The target is adenylate kinase.

Target sequence: MVKLVLIGPPGAGKGTQAERLVRDYGLMHISTGDLLREAIKAETPLGREAKAAVDGGTLVPDEVVIGLVEERLSDKKPAQGFILDGFPRTVAQAEALERLLYSLDKPLDHVIIFDIAIDSLDERIAKRAEQTRAVGAQERSDDNAEVLKKRLEEFSRATAALSPFYEHRRLLRRVDASAGIDDVAAQIGSLLGRAIKVRC

Starting binder: GEEEEKYSKAIIEAFFEAIENPDQLEKLFEAIRKYPDKEKALKILRGLLAYAEYIDKDLDEQLIEEFRKFLEQ

Predicted complex (target, then binder):
């Protein structure tokens, strides 16, 4: 059983890699955003709490998200393991997740951070701007690239505390998300192969 | 009430559609315009943007910026 958390900024390809892991390893994909949406639509007790937070203009309480994760892990019993995506994003959330998973006897094996290099982003922005000048839509393309760069910086600051938290627990793994989809999948496969090869 | 619940559901559903298909963004703005209490409708949108931080899909950054610009009006 392999128990994973995926952490990455917008454009990192986490969803694509999660789909490959489900297909290739039979892991259960637990998307906290999807759990929240499903619960809200189904008007379950946790869904009603989540909707109340949305209606009030606030973040969904950590307890609600943890409850949804607990329900999913209890209902389907992942035979091959799971991928948790969208949570945690703070140390408080990571601590709550650790307590839940310990109580279920399902401690994490890897926390995988999808890194995007600043140089790779600059090249992507320059290539996009060049293509836009060829079609005459220069101003909008430059604004969108700057928005993406700002979002990546915000993501880095927001997750800065998670790295030492998981590093201290020897769970933190990094993959180069600037690489192609197959290269990133190979990096993840190498991490999973190392876990299998560990001797007791 | 019942009517407030109907409008709240419409905004939330339009948001879920716009996440999956940005061409549906105008439906979201239309749903917000129909809400009788504009302050409450904008509050719901703020809650939805906070919830979007839990989404594992690569979000359209232009879509998120459009939502932020709408809130600043």
């Amino acid at each position: 059983m392999v128990k994973l958390v995926l952490i990455g900024p917008p454009g990192a390809g986490k969803g694509t890699q999660a789909e490959r892991l489900v297909r290739d390893y039979g892991l259960m994909h637990i998307s906290t955003g999807d759990l929240l949406r499903e619960a809200i639509k189904a008007e379950t007790p946790l869904g009603r709490e989540a909707k109340a937070a949305v209606d009030g203009g606030t973040l969904v309480p950590d307890e609600v998200v943890i409850g949804l994760v607990e329900e999913r892990l209890s209902d389907k019993k992942p035979a091959q393991g799971f991928i948790l995506d969208g949570f945690p994003r703070t140390v408080a959330q990571a601590e709550a997740l650790e307590r839940l998973l310990y109580s279920l006897d399902k401690p994490l094996d890897h926390v995988i951070i999808f890194d995007i290099a600043i140089d790779s982003l600059d090249e992507r922005i320059a290539k996009r701007a060049e293509q836009t000048r060829a079609v005459g839509a220069q101003e909008r393309s430059d604004d969108n690239a700057e928005v993406l760069k700002k979002r990546l910086e915000e993501f880095s600051r927001a997750t800065a505390a998670l790295s030492p938290f998981y590093e201290h627990r020897r769970l933190l793994r990094r993959v180069d998300a600037s690489a192609g989809i197959d290269d990133v999948a190979a990096q993840i496969g190498s991490l999973l192969g190392r876990a299998i090869k560990v001797r007791c | 009430g019942e009517e407030e619940e109907k409008y709240s559901k419409a905004i939330i559903e339009a948001f879920f559609e716009a996440i999956e298909n940005p061409d549906q963004l105008e439906k979201l703005f239309e749903a917000i315009r129909k809400y009788p209490d504009k302050e409450k409708a904008l509050k719901i949108l703020r809650g939805l943007l906070a919830y979007a931080e839990y989404i594992d899909k690569d979000l359209d950054e232009q879509l998120i910026e459009e939502f932020r610009k709408f809130l600043e009006q």

All structures and changes in binding described here are computed, not measured.

## Mutant 1: Y51D/E53D

Binder Y51 rests on target L36 and hydrogen-bonds to the target G33 backbone, while E53 makes a backbone hydrogen bond with target R89. The binder bearing Y51D/E53D is predicted to engage the target less tightly than the starting design, which remains the current lead. No reliable pose emerges. Putting a charge against a leucine is a plausible cause.

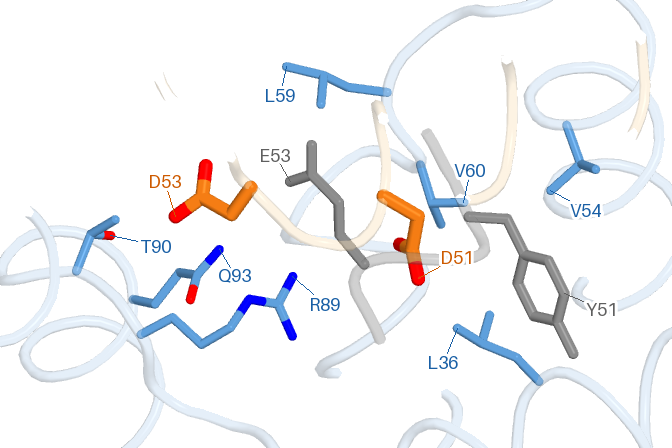
Y51D/E53D near target L36 and R89, with old side chains gray, new ones orange and target residues blue. The close-ups each come from a single predicted structure, whose polar contacts are dashed; the discussion ignores those that don't recur across predictions.

## Mutant 2: I55V

Binder I55 only grazes target G33. Were the binder to take on I55V, the expected result would be essentially no change in binding, so the lead stands. Valine brushes target G33 and R89, and the missing methyl group probably contributed little.

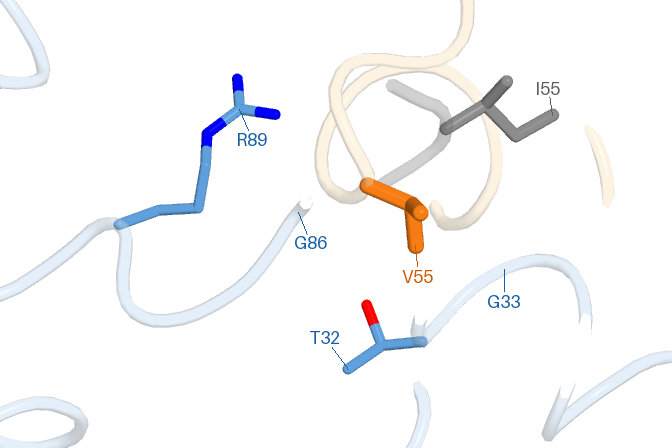
I55V near target G33 and R89, with the old binder laid onto the new pose.

## Mutant 3: G47A/E61D

Binder G47, in helix 3, skims target V54, G57 and T58. E61, in helix 4, lies against target P10, V147, L148 and R151. The G47A/E61D mutant is predicted to lose affinity and is dropped. Its pose is uncertain. Aspartate may be too short for E61's contacts, but the two mutations are not separated here.

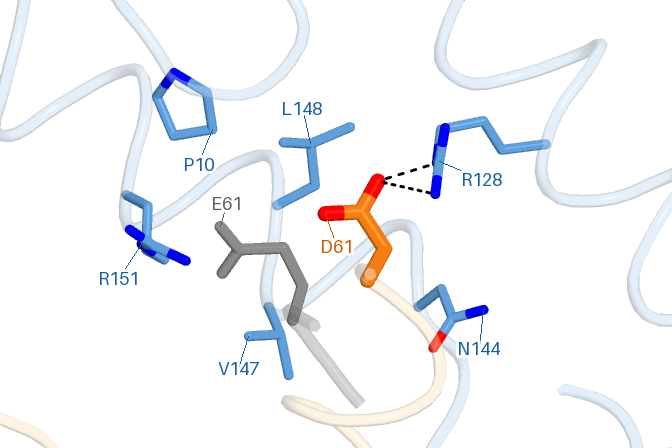
E61D near target P10, V147, L148 and R151.

## Mutant 4: I44V/L48F/D58G/E61D

Binder I44 and L48 sit against target D55 and V54 respectively, D58 grazes target G11 through K14, and E61 covers the patch around target V147. The binder bearing all four mutations is modelled to bind less tightly than the current lead and is set aside. Again no dependable pose forms. The recurrence of E61D casts suspicion on it without proving it responsible.

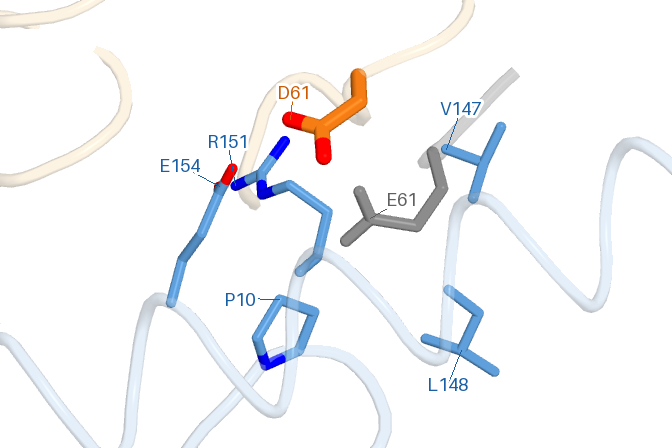
E61D near target P10, V147 and R151, with the mutant laid onto the earlier design's pose.

## Mutant 5: K9R/Y54Q/K57D/Q62N

Binder K9 forms a salt bridge with target E43. Y54 contacts target L36, V65 and F87, with a backbone hydrogen bond to target T32. K57 has no lasting partner, and Q62 skims target R140 and N144. Making these four mutations gives a predicted improvement in binding, and this becomes the current lead.

Q54 lies on target L59 and makes a backbone hydrogen bond with target R89. R9 loses the salt bridge, N62 grazes target N144, and D57 approaches target P10 and K14. An acid may suit that lysine's surroundings, though no single mutation can be credited.

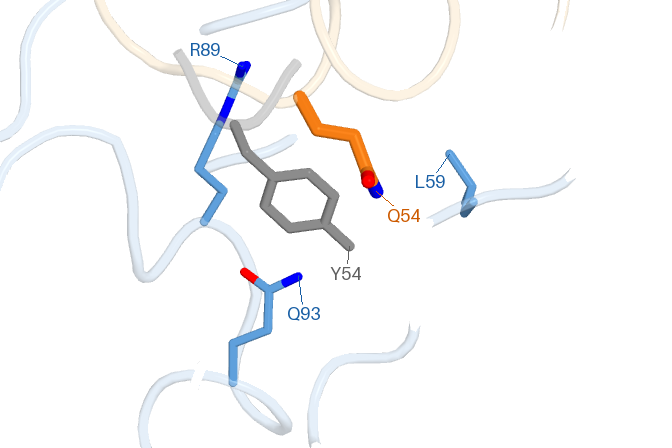
Y54Q near target L59 and R89, with the old binder laid onto the new pose.

## Mutant 6: Y51F/I55V

Binder Y51 contacts target L36 and V60 and bonds to the target G33 backbone. I55 lightly touches target G33, G86 and R89. The Y51F/I55V mutant is predicted to gain affinity and takes over as lead. F51 keeps both hydrophobic contacts, and V55 settles against target G33. Since I55V alone was neutral in an earlier background, the gain may come from a ring that no longer brings a hydroxyl into a greasy site.

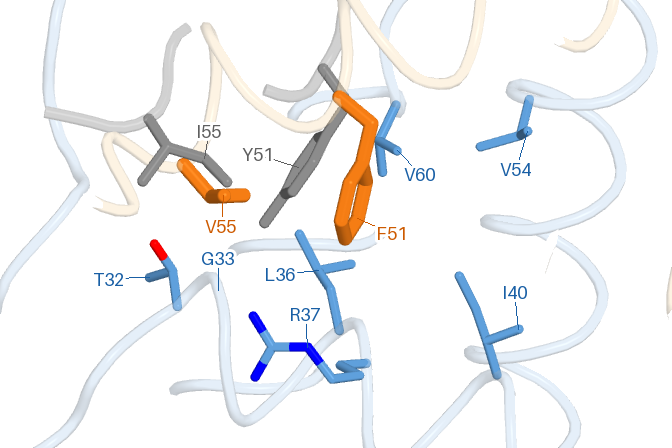
Y51F/I55V near target G33, L36 and V60.

## Mutant 7: Q24L/E65A

Binder Q24 is a loop residue without a steady partner, and E65 sits near target D143, another acid. The binder bearing Q24L/E65A is computed to engage the target more tightly than the current lead, and replaces it. A65 grazes target D143, N144 and V147, while L24 still has no stable contact. Relief of charge repulsion is the likeliest explanation, although L24 could act indirectly.

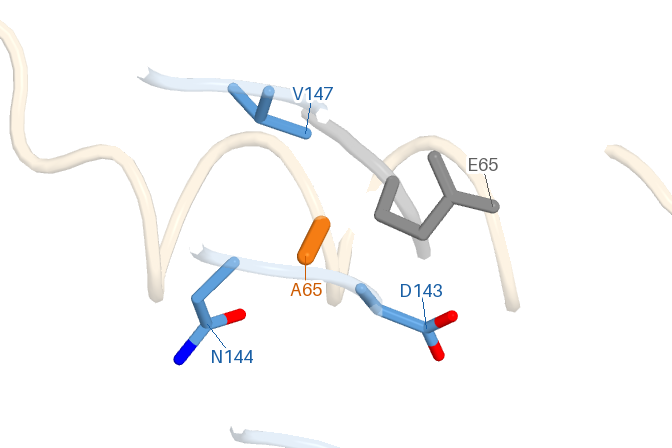
E65A near target D143, N144 and V147.

## Mutant 8: A52Y

Binder A52, in helix 3, makes no persistent target contact. With A52Y, the prediction is an improvement in binding, and the mutation is carried forward. Y52 lies against target G33 and L36 and hydrogen-bonds to the G33 backbone. It seems to fill unused space while restoring the bond once supplied by binder Y51.

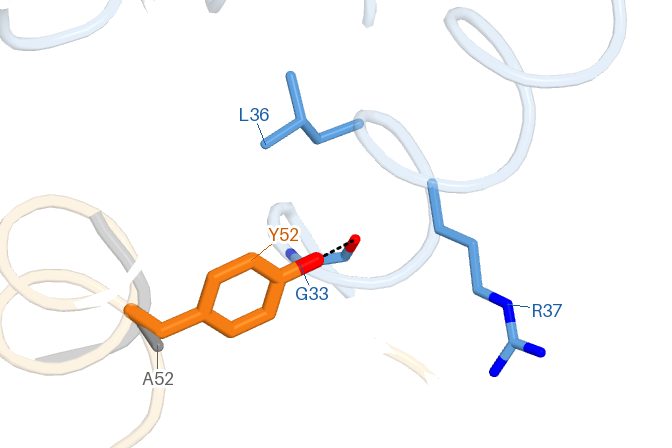
A52Y near target G33, L36 and R37.

## Mutant 9: D57V/E61M

Binder D57 now forms salt bridges with target K14 and R89, despite nearby target D85. E61 pairs with target R128 and contacts target N144, V147 and L148. The D57V/E61M mutant is expected to lose affinity and is not kept. V57 finds no steady partner, M61 makes only nonpolar contacts, and Y52 loses its hydrogen bond. Removing both acids from this basic region probably accounts for the drop.

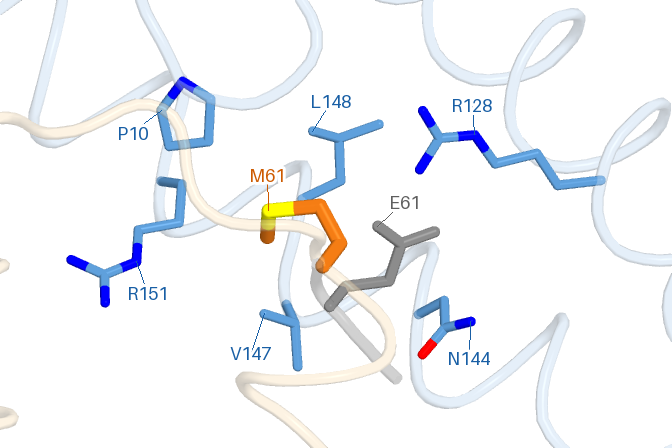
E61M near target P10, R128, V147 and L148.

## Mutant 10: I12E/D57F

Binder I12, in helix 1, nestles against target I40, K51 and V54, while D57 bridges target K14 and R89. The binder bearing I12E/D57F is predicted to bind less tightly than the current lead, which stays. E12 pairs with target K51 but leaves the hydrophobic residues and sits near acidic target D55. F57 touches target G33 and makes a backbone hydrogen bond with target R151. These gains apparently cannot repay the lost packing and salt bridges.

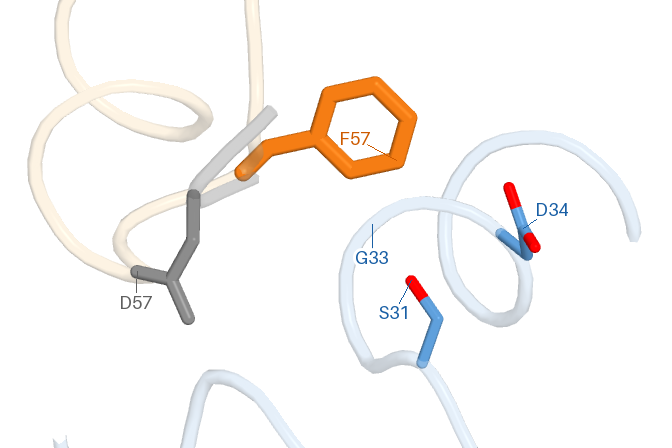
D57F near target S31, G33 and D34, with the old binder laid onto the new pose.

## Mutant 11: V55I/D57E/N62E/I64V

Binder V55 touches target G86, D57 holds its salt bridges, N62 hydrogen-bonds to target N144, and I64 leans on target V147 and R151. Were the binder to take on these mutations, modelled binding would stay about the same, so the lead is unchanged.

I55 adds contacts with target T32 and R89, and E57 trades its salt bridges for hydrogen bonds to target S31, T32 and G33. E62 and Y52 lose their hydrogen bonds, and V64 only skims target R151. Gains and losses seem to cancel.

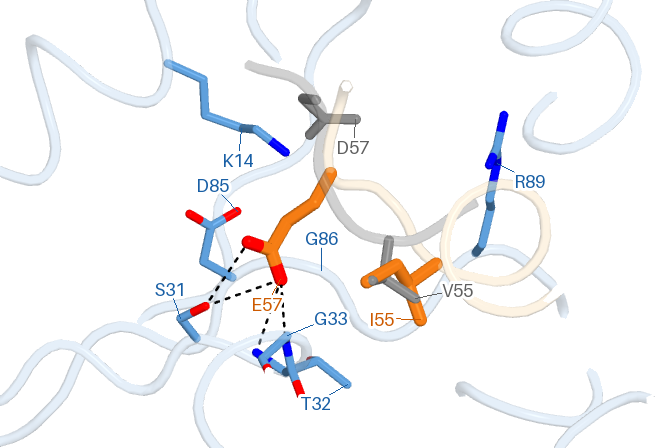
D57E and V55I near target S31, T32, G33, G86 and R89.

## Mutant 12: R9Q/I44Y/A50K/N62D

In the current lead, R9 pairs with target E43, I44 contacts target D55, A50 grazes target L59, and N62 bonds to target N144. This mutant is predicted to lose a great deal of affinity and is discarded. Y44 stays on target D55 and K50 bonds to the target G57 backbone, but Q9 lacks the salt bridge, D62 loses its partner and Y52 its hydrogen bond. The damage may be cumulative.

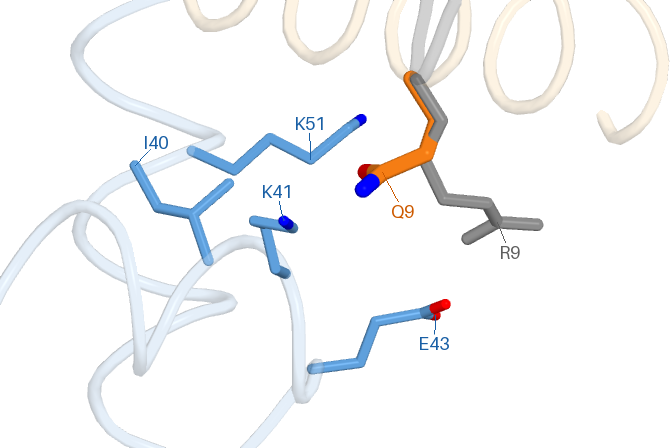
R9Q near target E43 and K51.

## Mutant 13: G47A

Binder G47 makes only glancing contact with target G57 and T58. The binder bearing G47A is predicted to engage the target more tightly than the current lead, and succeeds it. A47 fits against target G57, while I44 gains contact with target V54 and F16 with target I40. The methyl group probably fills a small gap and steadies the helix. This points toward E61D as the problem in mutant 3, though the background differs.

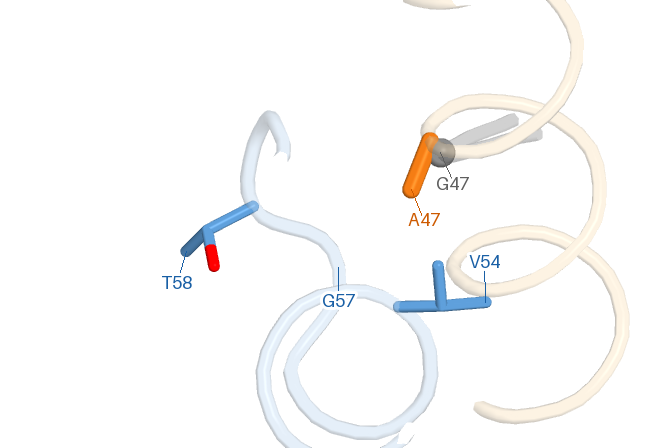
G47A near target V54, G57 and T58.

## Mutant 14: S8E/A47N/N62S/I64Y

Binder S8 hydrogen-bonds to target K51 and D55, A47 abuts target G57, N62 bonds to target N144, and I64 contacts target V147 and R151. Adopting these mutations would bring a large predicted loss of binding, so the lead stands. No trustworthy pose shows why. E8 might repel target D55, and N47 or Y64 might be too bulky.

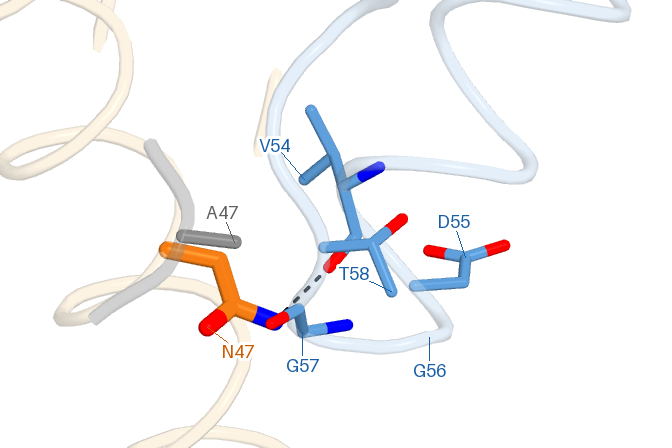
A47N near target V54 through T58.

## Mutant 15: L59D/A65Q

Binder L59, in the loop before helix 4, makes a backbone hydrogen bond with target R151, and A65 brushes target D143, N144 and V147. The L59D/A65Q mutant is expected to lose much affinity and is dropped. Q65 rests on target N144 and V147, but D59 has no steady contact and Y52 loses its hydrogen bond. Replacing the leucine may unsettle the loop, though it is not tested alone.

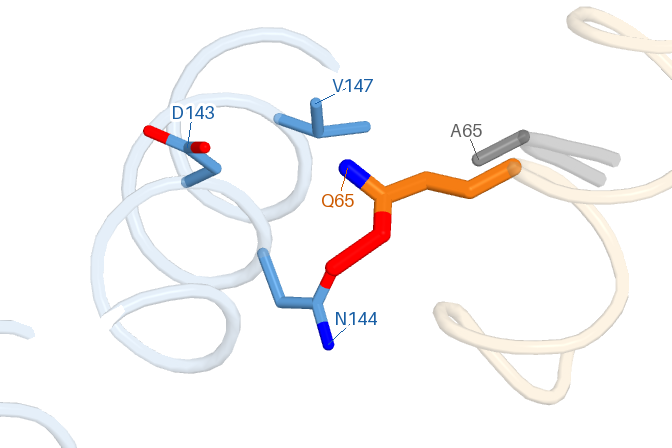
A65Q near target D143, N144 and V147.

## Mutant 16: K69R

Binder K69, in helix 4, has no regular partner. The binder bearing K69R is computed to bind about as tightly as the current lead, which is retained. R69 pairs with target D143 but also approaches target R140, so attraction and repulsion may offset each other.

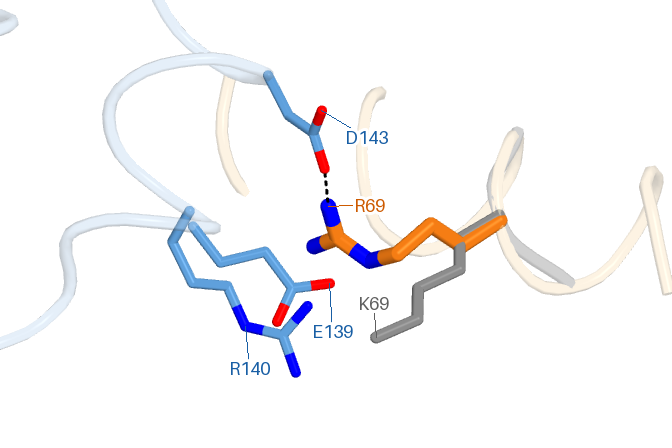
K69R near target E139, R140 and D143.

## What the target wants

The best design overall is mutant 13, predicted to bind far better than the start. It carries K9R/Q24L/G47A/Y51F/A52Y/Y54Q/I55V/K57D/Q62N/E65A.

Final binder: GEEEEKYSRAIIEAFFEAIENPDLLEKLFEAIRKYPDKEKALKILRALLAFYEQVDDDLDENLIAEFRKFLEQ

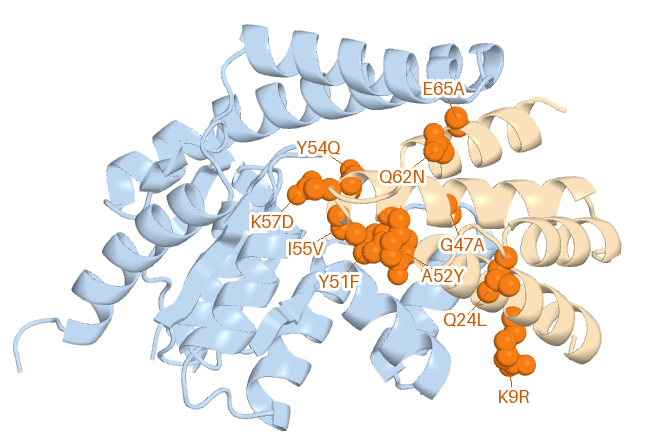
The final complex, with the target pale blue, the binder pale orange and side chains that differ from the start as orange spheres.

The predictions favor a hydrophobic face built from binder I12, F16, I44, L48 and F51, covering target L36, I40, V54, L59 and V60. Single mutations give the clearest support to a tyrosine at binder position 52, reaching the target G33 backbone, and a small alanine at 47, against target G57.

Around that face, they favor matched polar groups: an acid at binder position 57 near target K14 and R89, a full-length glutamate at 61 for target R128, serine at 8 for target K51 and D55, and asparagine at 62 for target N144. Binder position 55 accepts valine or isoleucine, and 69 either lysine or arginine.

The predictions disfavor acids at binder positions 12, 51, 59 and 65, hydrophobic residues at 57, and a shortened or uncharged side chain at 61. Each of these warnings is tentative, because it comes from mutations made in combination.